# Substitutions in a minibinder against glycine cleavage system H protein

The target is glycine cleavage system H protein from Schistosomatidae.

Target sequence: MYVLLGRPTSLISKTILLSRTFSTSCKLTSNVYYTQKHEWIKVNGDVGTVGISKYAEQNLGDIVYVELPAVGDKVNVNDQCAVVESVKAVSEVYSPVSGTIIEVNSDVEKSTKIINQSPSDEGWLFKLRLSDLSQVKNLLSEENYDKFLTSES

Starting minibinder sequence: ENLIKELLRLLNEGNPDEVFRLLREYIRENPLTRETKRVLREIYRVIVEQMKKNPELQKYIEELIDIFREFIYRFRKAKRKRKKKKR

Computed backbone of the complex, before any changes:
Amino acid sequence: MYVLLGRPTSLISKTILLSRTFSTSCKLTSNVYYTQKHEWIKVNGDVGTVGISKYAEQNLGDIVYVELPAVGDKVNVNDQCAVVESVKAVSEVYSPVSGTIIEVNSDVEKSTKIINQSPSDEGWLFKLRLSDLSQVKNLLSEENYDKFLTSES
Amino acid sequence: ENLIKELLRLLNEGNPDEVFRLLREYIRENPLTRETKRVLREIYRVIVEQMKKNPELQKYIEELIDIFREFIYRFRKAKRKRKKKKR
Repeated sequence: MYVLLGRPTSLISKTILLSRTFSTSCKLTSNVYYTQKHEWIKVNGDVGTVGISKYAEQNLGDIVYVELPAVGDKVNVNDQCAVVESVKAVSEVYSPVSGTIIEVNSDVEKSTKIINQSPSDEGWLFKLRLSDLSQVKNLLSEENYDKFLTSES
Repeated sequence: ENLIKELLRLLNEGNPDEVFRLLREYIRENPLTRETKRVLREIYRVIVEQMKKNPELQKYIEELIDIFREFIYRFRKAKRKRKKKKR
């Protein structure tokens, strides 16, 4: 039985992976985009994963409350769809793109510390299916977000 | 005012458990309002600054955060109910 869960070392899998890897390695961070309100989105196909940036996490400090959208919610770009509150401040989270919520991070609801420990990875807030992939062009690349943060300081 | 001084004294005497007991009591006995939240944020700011100065107390910062989390959860639930009520 050679066909497993898409982890075979078969030539087909390697060929597909190689073409994608070369494109990604040139930029290294090309799947991640940011907003000026310090949200990030990682885009894979028509699915985007959204969280708050490390800069936002550092400014908030210890997070104690999160309010996530409901699966099935339809959101437009810049709609408020989540809330993150820390001991110091409240941050509303706005959707970087239009789409439909398909998943929320239940681990974050159980323990908001995950956002502090891993804001760019395990601390994601929600996933959505993008309704308009072209909206990603309006977002900041990681490089331009870094420049934006520098001009703000 | 008097509460913050008492909490700081207890903290400096090495009695953080009593500090936490008094904070939980304060939260139980006061209304879920913006004023109570403001007072708790000020208490948190002052107490955390003192705990950071003493390495032995830093391990208690997580419990202080948990106390604040309990209040904020209740505050947020109450606020959503008021907004769902009519204008």

All structures and binding outcomes here are computational predictions, not measured in any experiment.

## Step 1: R41M

Binder R41, on helix 3, forms a salt bridge with target E85, hydrogen-bonds to the backbone of S86, V87 and K88, and rests against A89. With methionine there, the modelled interface deteriorates sharply, and the starting design remains the reference. The variant has no reliable placement on the target. Methionine is long but has neither charge nor side-chain hydrogen-bond donors, so it probably cannot hold this strand and loop.

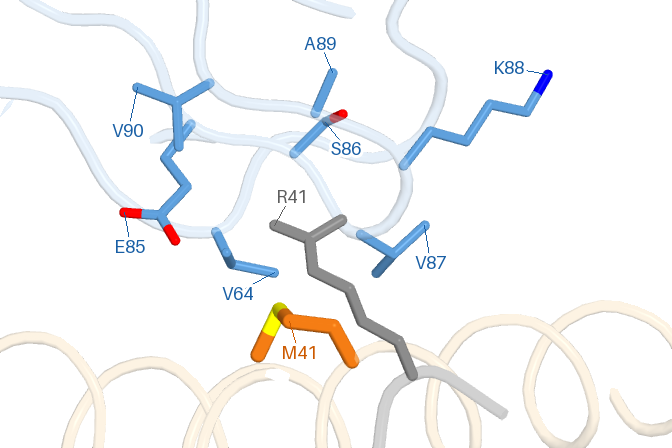
R41M beside target E85 and S86–V90, with the old side chain gray, the new one orange and target residues blue. These views use one predicted model apiece and draw its polar contacts as dashes; a bond that most other predictions lack is treated as absent in the text.

## Step 2: R41Y+R76Y+R80E

R41 changes together with two arginines of binder helix 4: R76, which lies against target Y65 and pairs with E85, and R80, which hydrogen-bonds to Y65 and pairs with E67. The predicted effect is negative, and the set is dropped.

Both new tyrosines touch and hydrogen-bond to target E85, with Y41 also meeting V87 and Y76 meeting Y65. Binder E80 finds no lasting partner, while I72 loses target E85 and Y73 loses Y65. Giving up salt bridges to an acidic surface is a plausible cost, though no substitution is isolated.

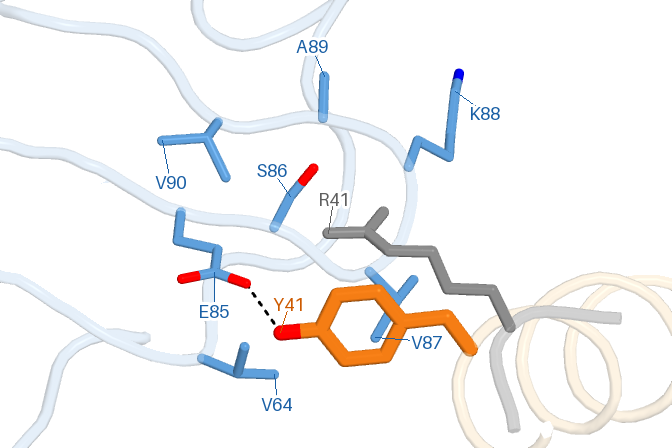
R41Y with target V64 and E85–V90.

## Step 3: I65V+I72L+R80L

On binder helix 4, I65 touches target D62, I72 sits against V64, Y65 and E85, and R80 reaches Y65 and E67. The combination is predicted to destabilize the complex severely and is discarded. No dependable pose emerges. Leucine may fit the target strands poorly at 72, and it cannot pair with E67 from 80, but these effects cannot be separated.

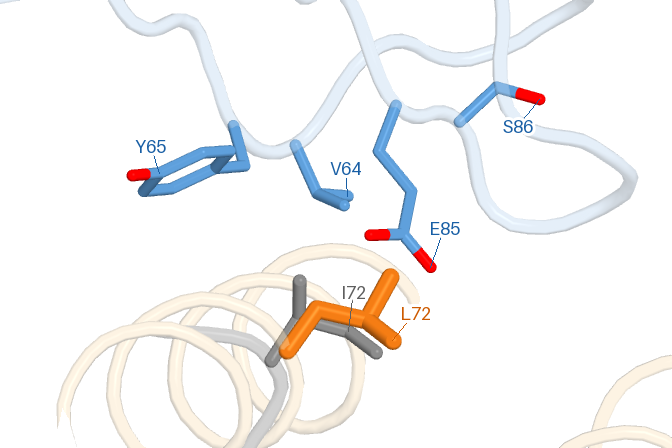
I72L overlaid on the reference pose, with target V64, Y65, E85 and S86.

## Step 4: Y44I+R69K+I72K

Binder Y44, on helix 3, leans on target V87. R69 contacts target V64 and hydrogen-bonds to its backbone and to T112, while I72 covers V64, Y65 and E85. These substitutions are expected to reduce affinity greatly, so the reference stands. The binding geometry is uncertain, but placing a charge against the largely nonpolar V64 and Y65 is one possible cause.

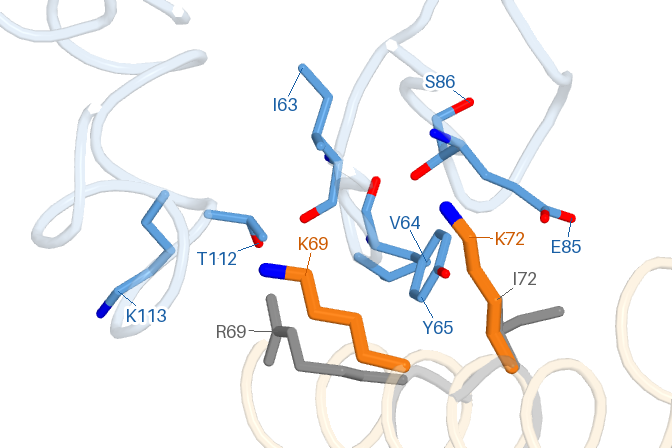
I72K and R69K overlaid on the reference pose, near target V64, Y65, E85 and T112.

## Step 5: I72V

Binder I72, facing target V64, Y65 and E85, is shortened by one carbon. The modelled interface improves, and this variant becomes the reference. Valine touches the same residues, so its contacts alone do not explain the gain. A smaller side chain that stays nonpolar and β-branched may let the helix settle more comfortably against the strands.

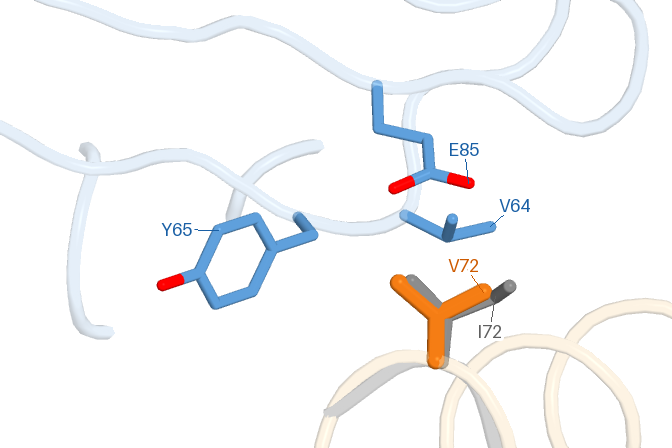
I72V with target V64, Y65 and E85.

## Step 6: E62Y

Binder E62, on helix 4, forms a salt bridge with K113 on a target helix. Tyrosine here has a strongly negative predicted effect and is not kept. The binder can no longer be positioned with confidence, which could reflect either the lost charge pair or the bulk of the ring.

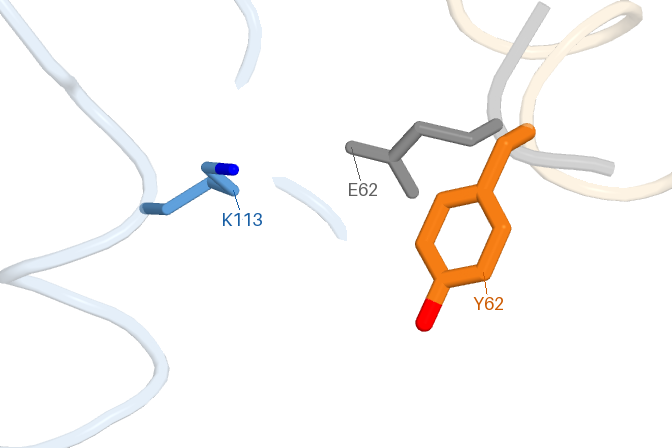
E62Y with target K113.

## Step 7: R41M+R69E+Y73T

In the current reference, binder R41 pairs with target E85, bonds to the backbone of S86 and V87, and lies along V87–A89. On helix 4, R69 touches target V64 and Y73 touches Y65. A large reduction in affinity is expected, and the reference is unchanged. No trustworthy pose results. R41M was very damaging alone in step 1 and may be sufficient explanation.

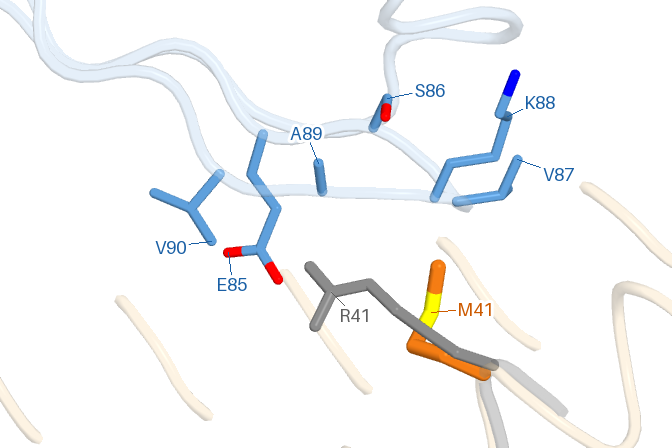
R41M overlaid on the reference pose, with target E85–V90.

## Step 8: I65R+Y73L+R80A

All three sites lie on binder helix 4, where I65 meets target D62, Y73 meets Y65, and R80 bonds to Y65 and E67. The modelled interface deteriorates badly, and the set is rejected. Arginine could in principle pair with D62, but the placement is too uncertain to show this. Removing side chains that engage Y65 and E67 may contribute to the loss.

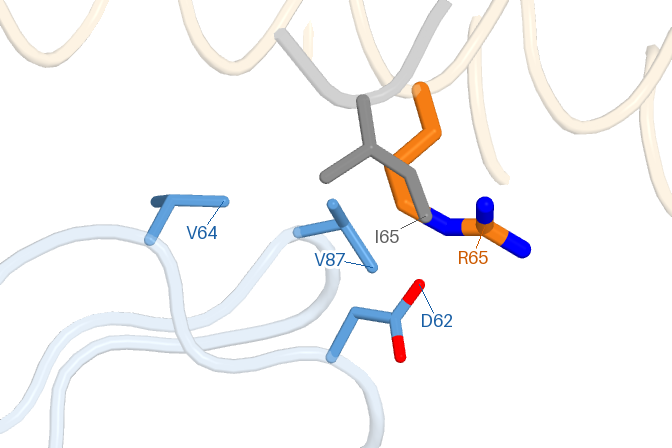
I65R with target D62, V64 and V87.

## Step 9: R41Q+I65F+R69K

Binder R41 holds target E85–A89, I65 touches D62, and R69 rests on V64. Together the substitutions are predicted to destabilize the complex greatly, and none is retained.

Q41 keeps only a hydrogen bond to the target V87 backbone. F65 contacts V64 instead of D62, and K69 stays on V64. Binder R80 gains packing against E67, while Y44 loses a hydrogen bond to D62 that it makes in the reference. Weaker engagement of both target E85 and D62 is a likely cause.

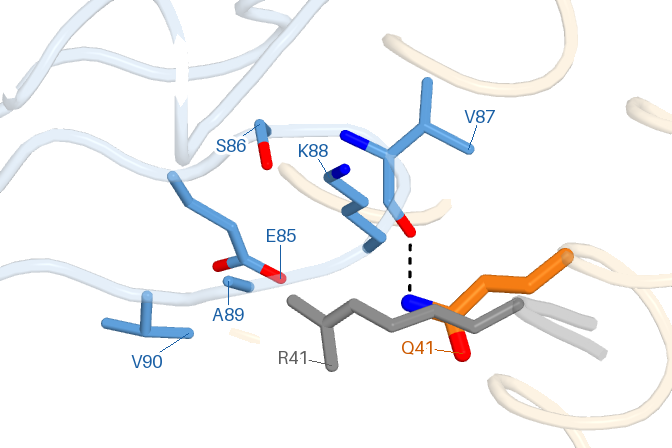
R41Q with target E85–V90.

## Step 10: R41Q

Glutamine alone now replaces binder R41, the partner of target E85–A89. This is expected to reduce affinity, so arginine stays. Again only the bond to the V87 backbone survives, suggesting that a shorter, neutral donor cannot span both E85 and the loop. The loss is milder than in step 9, which implies that I65F, R69K or both added harm there.

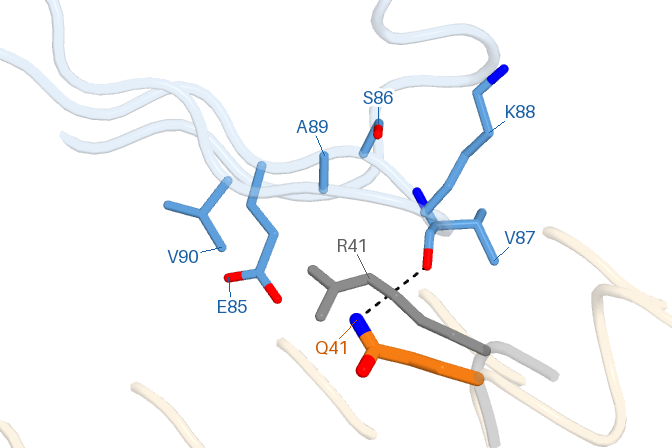
R41Q beside target E85, S86, V87, K88, A89 and V90.

## Step 11: R41H+E62D+V72L

Binder R41 and E62 form salt bridges with target E85 and K113 respectively, and V72 lies against V64, Y65 and E85. The predicted effect is strongly negative, leaving the reference in place. There is no reliable pose to inspect. Histidine and aspartate may fall short of the original partners, and leucine at 72 again appears in an unfavorable set without being tested alone.

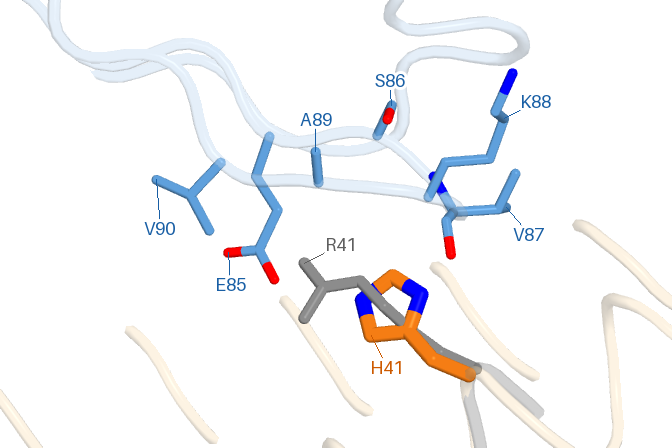
R41H overlaid on the reference pose, with target E85–V90.

## Step 12: E62N+F68W+R76V

Along binder helix 4, E62 pairs with target K113, F68 nestles against V64 and V87, and R76 engages Y65 and E85. The modelled interface deteriorates steeply, and the variant is set aside. Its binding mode is unresolved. Tryptophan may crowd the target valines, while the other substitutions remove complementary charges.

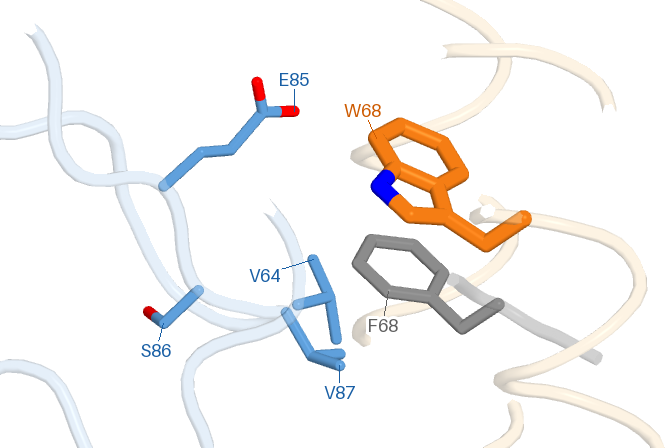
F68W with target V64, E85, S86 and V87.

## Step 13: R41G+Y44S+R69W

Binder R41 grips target E85–A89, Y44 touches V87 and hydrogen-bonds to D62, and R69 contacts V64. This set is predicted to destabilize the complex severely and is not carried forward. No convincing arrangement is found. Glycine and serine strip away much of what helix 3 offers the V87 loop, which probably matters, while tryptophan's share is unknown.

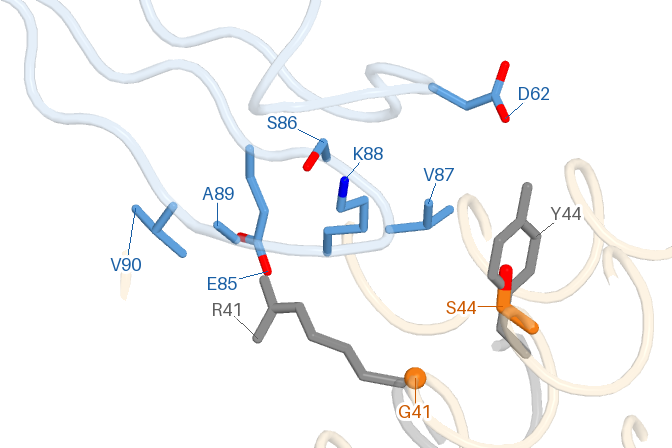
R41G and Y44S overlaid on the reference pose, with target D62 and E85–V90.

## Step 14: F68S+R69A+R76Y

Binder F68 covers target V64 and V87, R69 also touches V64, and R76 reaches Y65 and E85. The substitutions are expected to reduce affinity sharply, so the reference holds. The pose is too doubtful to assign contacts. Small residues at 68 and 69 would likely leave V64 uncovered, and tyrosine at 76 cannot form a salt bridge.

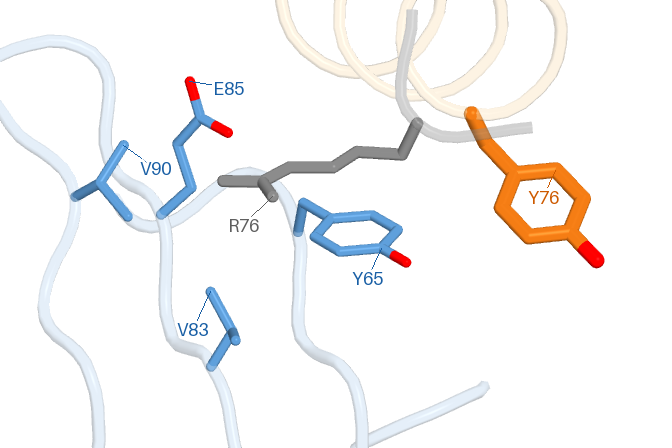
R76Y overlaid on the reference pose, with target Y65, V83, E85 and V90.

## Step 15: R45S+I65L+R76H

Binder R45, on helix 3, has no persistent target contact, whereas I65 touches target D62 and R76 lies against Y65 while pairing with E85. The combination is predicted to stabilize the complex and becomes the reference.

S45 grazes target V87 and K88, L65 stays against D62, and H76 keeps Y65 while hydrogen-bonding to E85. Elsewhere, binder K52 gains a salt bridge with D62 and R69 a hydrogen bond to T112. The hydrogen bonds from binder R41 to the V87 backbone and from Y44 to D62 disappear, as does the salt bridge from E62 to K113.

The binder may shift into a better overall fit, though no single substitution can take the credit. The K113 pairing seems dispensable here, so its loss may not fully explain step 6.

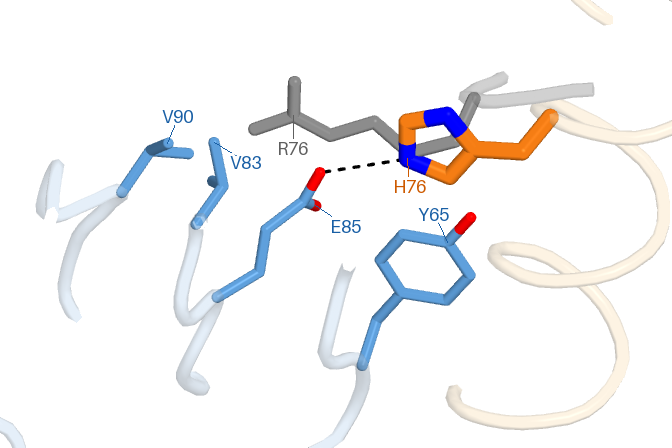
R76H with target Y65, V83, E85 and V90.

## Step 16: L22I+L64A+K77A

Binder L22 is on helix 2, L64 and K77 are on helix 4, and none consistently touches the target. The predicted effect is positive, and all three substitutions are kept. The new residues make no lasting target contact either, so direct contacts do not explain the result. A change in the binder's own helix packing is possible.

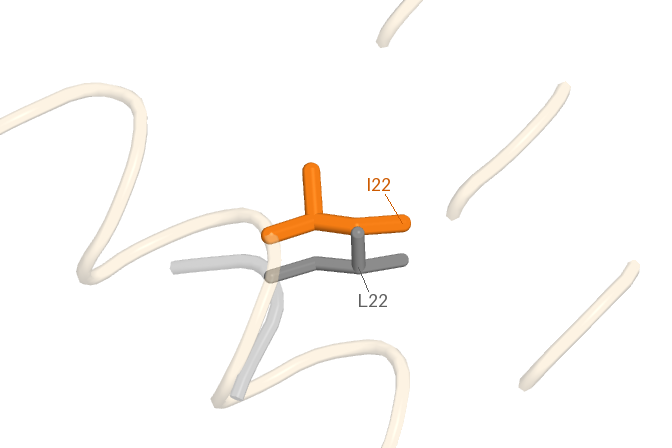
L22I, with no target residue near enough to be drawn.

## The resulting design

The best design carries L22I+R45S+L64A+I65L+I72V+R76H+K77A, from steps 5, 15 and 16. Its modelled interface improves greatly over the start and is predicted with confidence.

Final sequence: ENLIKELLRLLNEGNPDEVFRILREYIRENPLTRETKRVLREIYSVIVEQMKKNPELQKYIEEALDIFREFVYRFHAAKRKRKKKKR

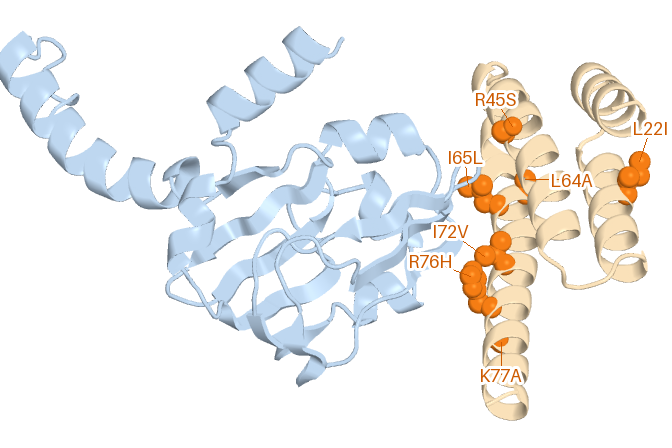
The whole final complex, with the target pale blue, the binder pale orange and side chains that differ from the start as orange spheres.

## What the target wants from a binder

On helix 3, the predictions favor arginine at binder position 41, which in the final design pairs with target E85, bonds to the S86 backbone and lies along V87–A89. Methionine and glutamine are each unfavorable alone. Binder K37 and K52 add salt bridges to target E85 and D62 respectively.

The favored nonpolar contacts come from aromatic binder Y44 on target V87 and F68 on V64 and V87, with aliphatic L65 against D62 and compact V72 against Y65. Valine at 72 is the only gain isolated by a single substitution. Binder R69 covers V64 while bonding to T112 and the I63 backbone, and H76 combines contact with Y65 and a hydrogen bond to E85.

The predictions argue against replacing R41 or putting tyrosine at binder position 62. Less certainly, because the evidence comes from combined substitutions, they disfavor shrinking Y44, making F68 much smaller or larger, replacing R69, and placing leucine or lysine at 72.